A phenylalanine sits on a loop at this binding site, offering an aromatic ring to a binder. It belongs to the target, gamma-L-glutamyl-butirosin B gamma-glutamyl cyclotransferase from Bacillota. The binder is a nanobody, numbered sequentially rather than by an antibody scheme.

Target sequence: MTKKIFVYGSLMEDLFNHEKYLKGKVISRKYARTKGELYHLTKCGYPAMIEGTDYICGELIEVCDYENTLKELDAMEHFFGEGNPNNEYNRKIIKVQLLDNGKEELANAYIYNAKDMLELKQNNPYIKNGDWRSFLEKKKLQIKALA

Starting nanobody: QVQLVESGGGLVQAGDSLRLSCAASGRGIGNSTFAWFRQAPGKEREFVAAIIWFADVTYYADSVRGRFTISKDNAKNTVNLRMNSLKSEDTAIYYCAATPYTDVDLIRPRDSYNYWGQGTQVTVSS

Structure prediction before any mutation:
Amino acid sequence: MTKKIFVYGSLMEDLFNHEKYLKGKVISRKYARTKGELYHLTKCGYPAMIEGTDYICGELIEVCDYENTLKELDAMEHFFGEGNPNNEYNRKIIKVQLLDNGKEELANAYIYNAKDMLELKQNNPYIKNGDWRSFLEKKKLQIKALA
Amino acid sequence: QVQLVESGGGLVQAGDSLRLSCAASGRGIGNSTFAWFRQAPGKEREFVAAIIWFADVTYYADSVRGRFTISKDNAKNTVNLRMNSLKSEDTAIYYCAATPYTDVDLIRPRDSYNYWGQGTQVTVSS
């Protein structure tokens, strides 16, 4: 069973939730990608991965104290258990590909539980290259230019 | 969801400095705009200062520009307001607020903010 986590949003290195939930806990970190579609949830300020055929960039991490860390991440992601209709994100085992050597690995990841797929796609920017970090950097530059 | 808790208010004399802190928790904080608002007795809640967390871009009301500084602390997950050269008209309840919006037109209006702290009292005596 995998003890690795694929992170593609605020838990990535140097992003906000990394400091609170993962600082000092990461044993290894590698750049990876997985198949899916990535949206920025404008009203929430964080990303949503759904199933799809494009690529999403992220980090494959191994953490110390895996079971307790996963419990904390489940709470933060509002994953209350498999099959719970109130889940904001569903934790699933997915296949990811390491960018450095092309190897595939299994990892836990948090998949957005879209209650209205049409509303998701109509009201939120699609991130074409699957790279939420670069999306944020572009937004940061735009904000600074207007300031 | 974002939760906000203010601290650091108190009674000071005009000309003094005071530092307010807002402890932030929850998802989306790093892509949120945080602001301080204040409400004097008998007045509406008014904008004081804001910071767009991930961009480190700040905005100030004209009445506080040059005297107040908003900043963030990534390690503590706090948004801070350093208030220098305090005046009696700065007396108010100060509220920390958050919104996921980063558009310039959405930074100052109170209605753009959907998460609020309980407030901390600042009283500036002559």
């Amino acid at each position: 069973m995998t003890k690795k986590i694929f992170v593609y949003g605020s838990l990535m290195e140097d992003l906000f939730n990394h400091e609170k939930y993962l600082k000092g806990k990461v044993i290894s970190r590698k750049y990876a990608r997985t198949k899916g579609e990535l949206y920025h949830l404008t009203k929430c300020g964080y990303p949503a991965m759904i199933e799809g055929t494009d690529y999403i960039c992220g980090e494959l991490i191994e953490v110390c104290d895996y079971e307790n860390t996963l419990k904390e991440l489940d709470a933060m992601e509002h994953f209350f258990g498999e099959g719970n209709p109130n889940n904001e994100y569903n934790r699933k085992i997915i296949k990811v590909q390491l960018l450095d050597n092309g190897k595939e690995e299994l990892a836990n990841a948090y998949i957005y539980n879209a209650k209205d797929m049409l509303e998701l796609k109509q009201n939120n920017p699609y991130i074409k290259n699957g790279d939420w970090r670069s999306f944020l950097e572009k937004k940061k530059l735009q904000i600074k230019a207007l300031a | 969801q974002v939760q906000l808790v203010e601290s650091g208010g108190g009674l000071v004399q005009a000309g003094d400095s005071l530092r307010l802190s807002c402890a932030a928790s929850g998802r989306g904080i790093g892509n949120s705009t945080f602001a301080w608002f204040r409400q004097a007795p008998g007045k509406e809640r008014e904008f004081v200062a804001a910071i767009i967390w991930f961009a480190d871009v700040t905005y100030y009301a004209d009445s506080v520009r040059g005297r107040f500084t908003i900043s963030k602390d990534n390690a503590k997950n706090t948004v801070n307001l350093r208030m220098n050269s305090l005046k009696s008209e700065d007396t108010a309840i100060y509220y920390c607020a958050a919104t996921p919006y980063t558009d310039v037109d959405l930074i100052r209006p109170r209605d753009s903010y959907n998460y609020w702290g309980q407030g901390t009292q600042v009283t500036v005596s002559s």

All structures and binding effects here are computed, not measured.

That phenylalanine is the target's F16. The nanobody's CDR1 loop lies against it and the nearby G45 and Y46. CDR2 meets a target helix carrying K139, K140, I143 and K144, while CDR3 reaches the target's K43 and I143. Each variant makes one change to the working design, the best so far, whose modelled contacts shift a little between comparisons.

## Variant 1: N31T

The N31T variant is predicted to gain affinity. In CDR1, asparagine hydrogen-bonds to the backbone of the target's G45 and touches G45, W132 and L136. Threonine keeps the bond and now lies against F16 and G45, while the binder's P100 loses touch with the target's C44. Threonine probably suits this spot because it pairs a hydroxyl for the backbone with a methyl for nonpolar neighbours. T31 joins the working design.

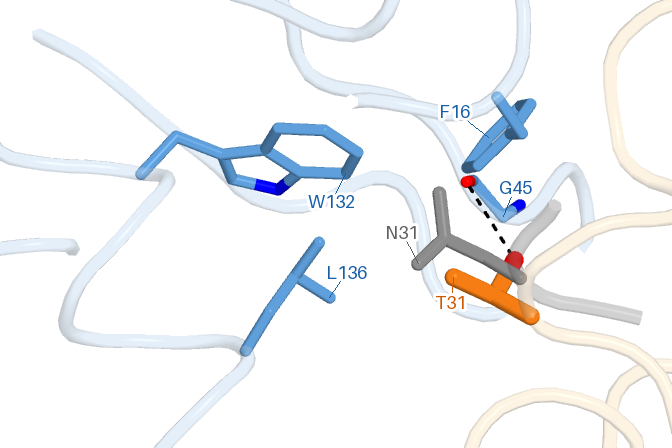
N31T with target residues F16, G45, W132 and L136; the old side chain is gray, the new one orange and the target's residues blue. Each close-up shows one of several predicted models, with close polar atoms joined by dashes; the text goes by what most predictions agree on, which may be fewer bonds.

## Variant 2: G28A

In silico, G28A should raise affinity for the target. Glycine and alanine alike only graze the target's F16, C44 and Y46, and the binder's R27 loses a salt bridge to E77, so the contacts do not explain the gain. A28 is carried forward.

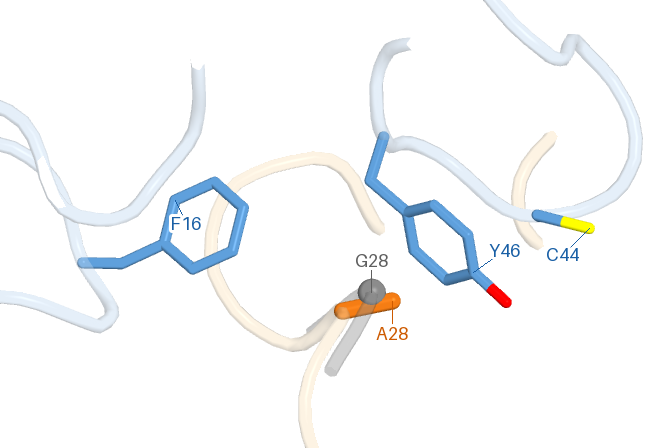
G28A with the target's F16, C44 and Y46.

## Variant 3: T31G

T31G is expected to reduce binding relative to the working design. Threonine, here touching the target's F16, G45, W132 and L136, gives way to a residue that merely brushes F16 and G45. Contacts also shift elsewhere in CDR1 and CDR3, but the missing hydrogen bond to G45 is a likely cost. T31 stays.

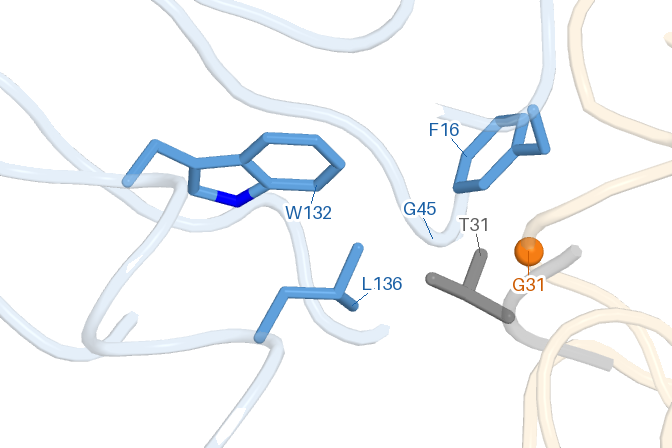
T31G with the target's F16, G45, W132 and L136.

## Variant 4: F54L

The F54L variant's predicted affinity rises above that of the working design. In CDR2, phenylalanine rests against the target's K139, K140 and I143. Leucine keeps the lysines and gives up I143, while the binder's A55 gains contact with K144. Lysine has a long hydrocarbon stem, and a smaller nonpolar residue may fit against these stems more comfortably. L54 is adopted.

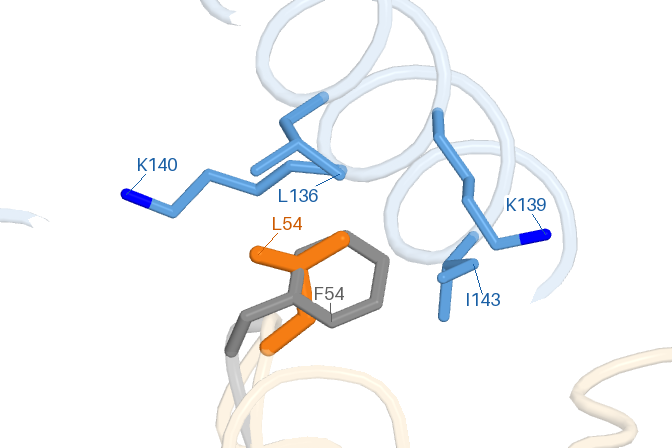
F54L with the target's L136, K139, K140 and I143.

## Variant 5: L54P

For L54P, the computed call on binding is strongly unfavorable. Leucine lies along the target's K139 and K140, but the proline variant cannot be placed reliably, so its contacts are unknown. Proline restricts the backbone and lacks an amide hydrogen, which may distort CDR2. L54 stays.

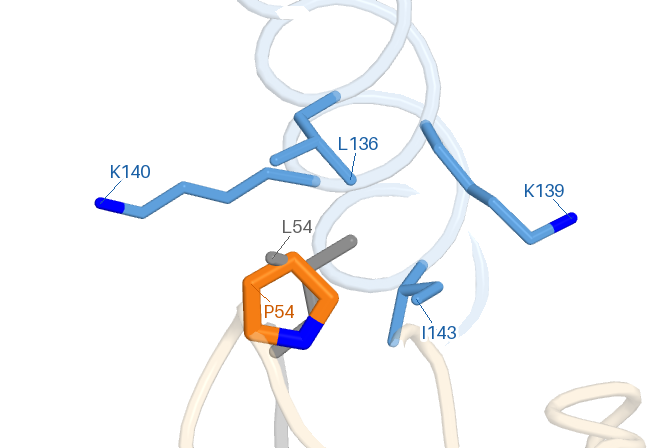
L54P with the target's L136, K139, K140 and I143.

## Variant 6: G30Y

The G30Y variant loses predicted affinity. This CDR1 glycine only skims the target's F16. Tyrosine makes fuller contact with it, but the binder's T31 loses contact with W132. The bulky ring may unsettle the loop, and a new contact need not be a net gain. G30 is retained.

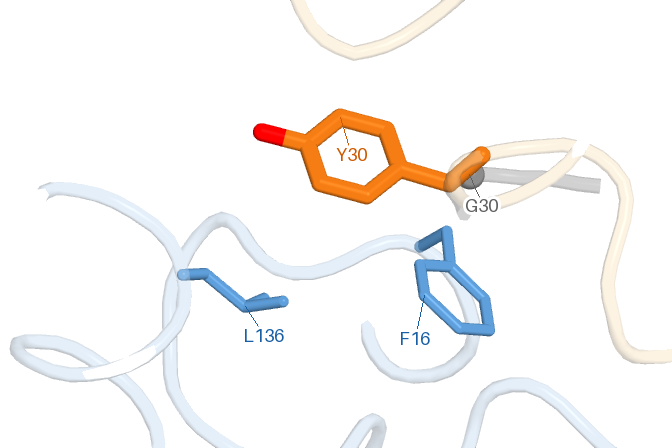
G30Y with the target's F16 and L136.

## Variant 7: R27W

In silico, R27W should lower affinity for the target. This CDR1 arginine forms a salt bridge with the target's E88 and hydrogen-bonds to Y46 and the backbone of M76. Tryptophan still lies against Y46 and M76, and the main-chain bond to N17 survives, but the side chain's polar links disappear. Bulk apparently cannot replace arginine's charge and hydrogen-bond donors. R27 stays.

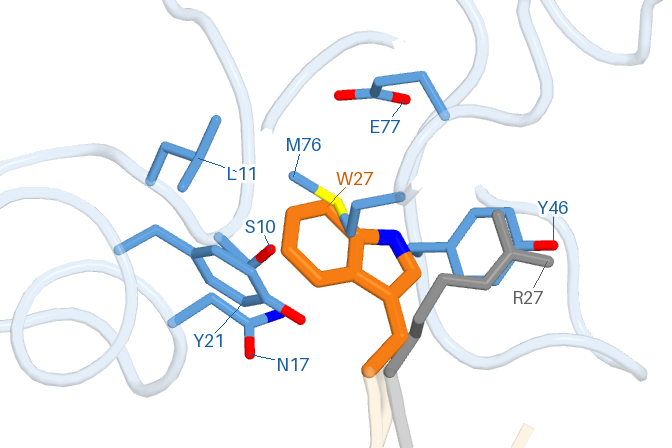
R27W with the target's S10, L11, N17, Y21, Y46, M76 and E77.

## Variant 8: L54Y

What L54Y does to modelled binding is reduce it sharply. Tyrosine keeps leucine's contacts with the target's K139 and K140 and adds I143, while the binder's A55 loses K144. This resembles the earlier phenylalanine, so the contacts alone do not explain so large a drop, though the added hydroxyl may be poorly accommodated. L54 is kept.

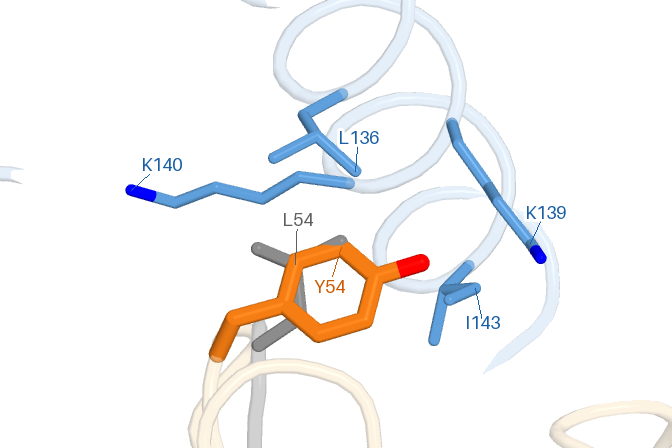
L54Y with the target's L136, K139, K140 and I143.

## Variant 9: A55G

The A55G variant's predicted affinity sinks below that of the working design. In CDR2, alanine's methyl sits against the target's I143 and K144, whereas glycine hardly reaches K140 and K144. The binder's L54 picks up I143, and T31 loses W132. Removing the methyl probably leaves a gap and loosens the loop. A55 stays.

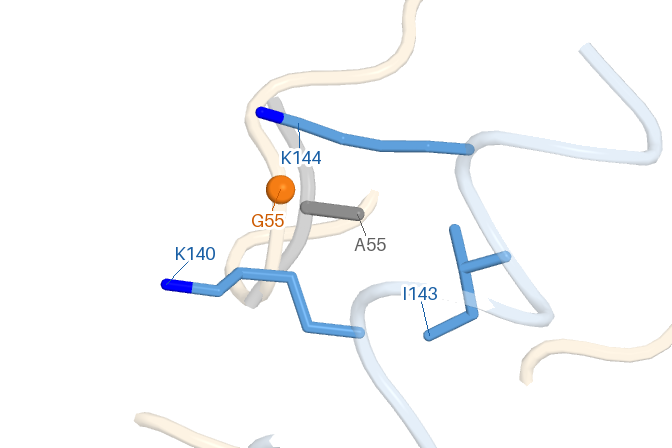
A55G with the target's K140, I143 and K144.

## Variant 10: L54D

The computed verdict on L54D is strongly unfavorable for binding. Aspartate forms a salt bridge with the target's K140 but loses leucine's contact with K139, while the binder's T31 gains L136. An acid looks like a natural partner for lysines, yet the ion pair probably does not repay the lost nonpolar surface and the cost of stripping water from a charge. L54 remains.

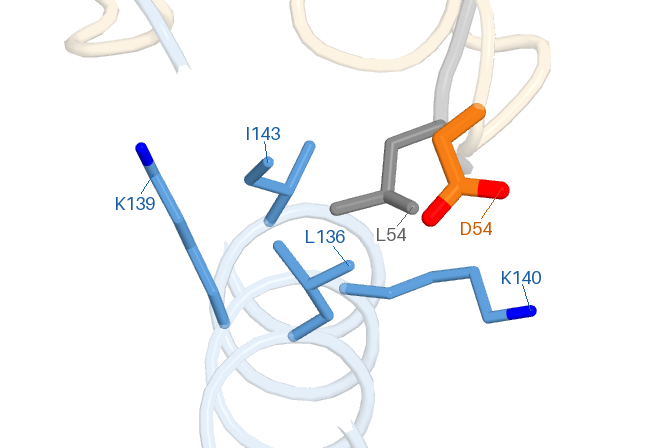
L54D with the target's L136, K139, K140 and I143.

## Variant 11: G26S

The G26S variant is predicted to gain affinity. At this edge of CDR1, neither residue does more than graze the target's N17. Further along the loop, however, A28 settles against the target's G45, and I29 against F16. The benefit may therefore be indirect, coming from the shape of the loop. S26 enters the working design.

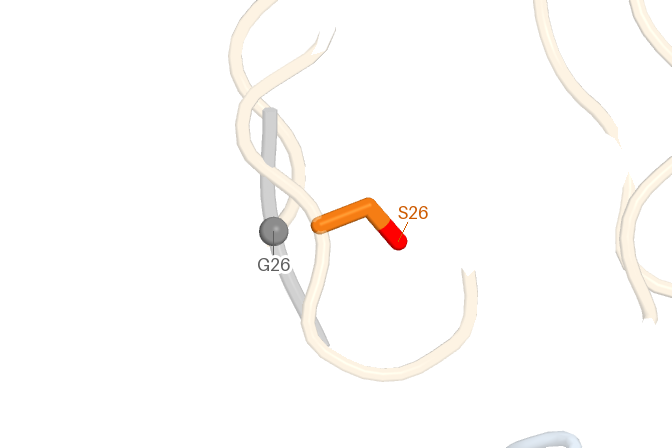
Close-up of G26S, with no target residue near enough to be drawn.

## Variant 12: A55G

In silico, A55G should lower affinity again, now with S26 present. Alanine touches the target's K140, I143 and K144, while glycine only brushes the lysines. The binder's L54 trades L136 for I143, and Y101 gains K43. The repeated result supports a role for the methyl, and A55 is kept.

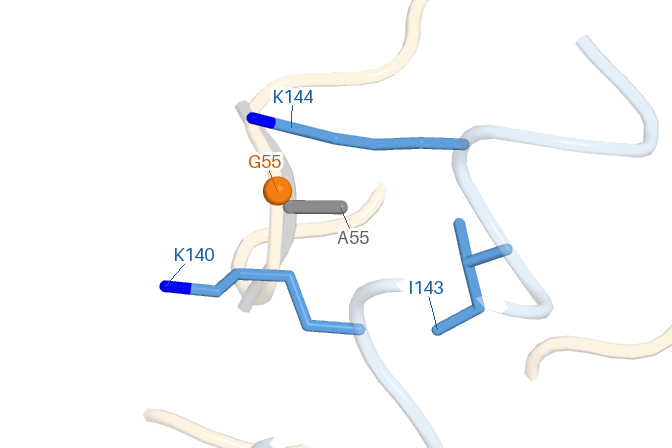
A55G in the S26 background, with the target's K140, I143 and K144.

## Variant 13: T31A

T31A is expected to reduce binding greatly. Threonine touches the target's F16 and hydrogen-bonds to the G45 backbone, whereas the alanine variant yields no trustworthy model of the complex. Like glycine, alanine has no side-chain group to make that bond, though why its penalty is larger is unclear. T31 stays.

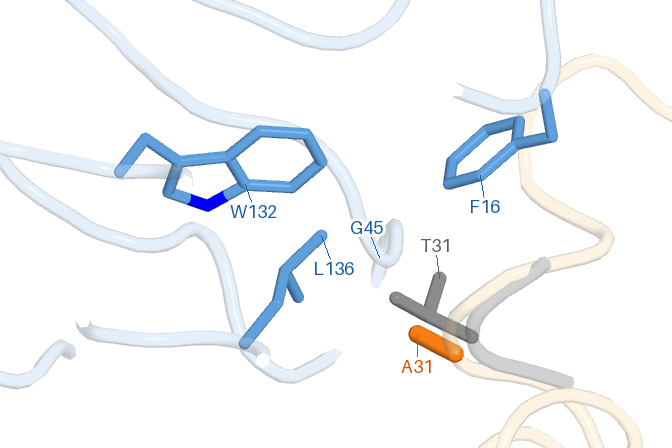
T31A laid onto the earlier design's pose, with the target's F16, G45, W132 and L136.

## Variant 14: A28G

The A28G variant's predicted affinity stays about level with that of the working design. Alanine rests on the target's G45, and glycine only skims F16, C44, G45 and Y46. Reversing an earlier gain thus costs little, perhaps because S26 now helps shape the loop. With no advantage to reverting, A28 remains.

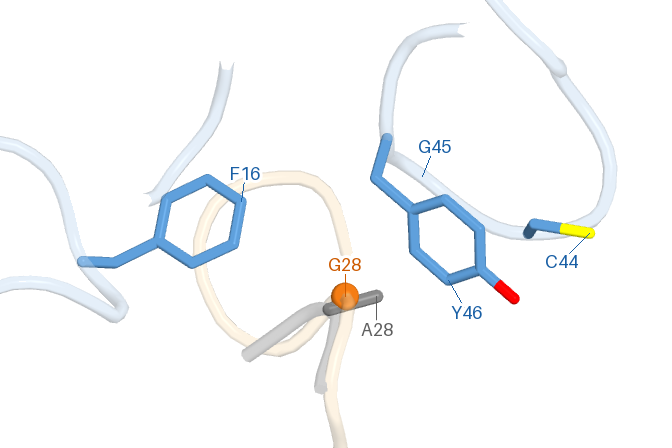
A28G with the target's F16, C44, G45 and Y46.

## Variant 15: A55E

For A55E, the predicted effect on binding is strongly unfavorable. Alanine nestles against the target's K140, I143 and K144, but no dependable binding position emerges with glutamate. Despite the nearby lysines, a long, charged side chain probably does not fit where a methyl does. A55 is retained.

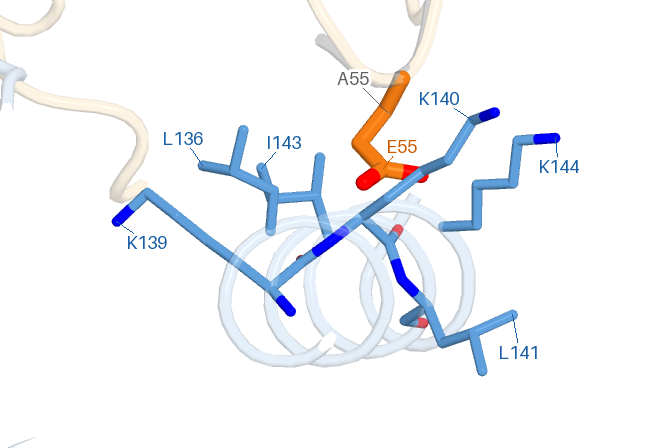
A55E laid onto the earlier design's pose, with the target's L136, K139, K140, L141, I143 and K144.

## Variant 16: Y101E

The Y101E variant roughly keeps its predicted affinity. This CDR3 tyrosine touches the target's T42, while glutamate makes no lasting contact with the target. The ring seems to contribute little, but the change offers no gain, so Y101 stays.

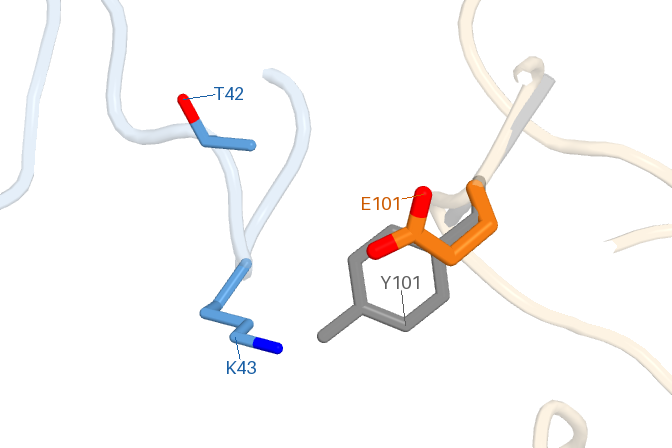
Y101E with the target's T42 and K43.

## What the target wants

The best design carries G26S, G28A, N31T and F54L. It is predicted to bind far better than the starting nanobody, with a confidently modelled interface.

Final nanobody: QVQLVESGGGLVQAGDSLRLSCAASSRAIGTSTFAWFRQAPGKEREFVAAIIWLADVTYYADSVRGRFTISKDNAKNTVNLRMNSLKSEDTAIYYCAATPYTDVDLIRPRDSYNYWGQGTQVTVSS

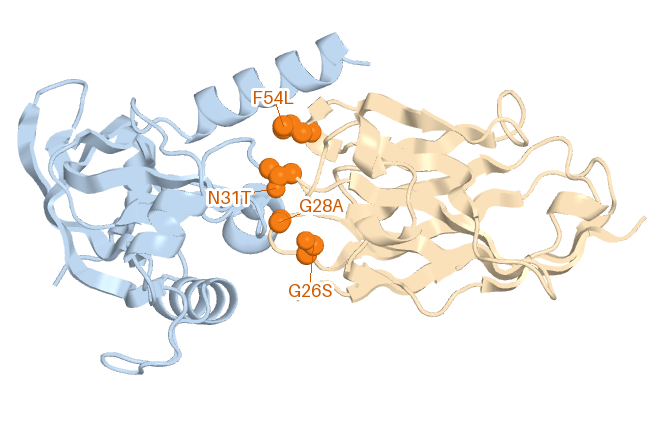
The whole final complex, with the target pale blue, the binder pale orange and the side chains that differ from the start as orange spheres.

In CDR1, the predictions favor arginine at 27, bonding to the target's E88, Y46 and M76, and threonine at 31, bonding to the G45 backbone beside F16. Serine at 26 seems to help indirectly, and once it is present, alanine and glycine at 28 are about equal.

In CDR2, the predictions favor compact nonpolar side chains against the target's lysine-rich helix: leucine at 54 and alanine at 55. The binder's I29, I52, V57, P100 and T102 also contact the target but are untested, while 101 tolerates tyrosine or glutamate.

The predictions argue against tryptophan at 27, tyrosine at 30, glycine or alanine at 31, proline or tyrosine at 54, and glycine at 55. They also disfavor aspartate at 54 and glutamate at 55: although lysines line this helix, it appears to prefer a close nonpolar fit to an opposite charge.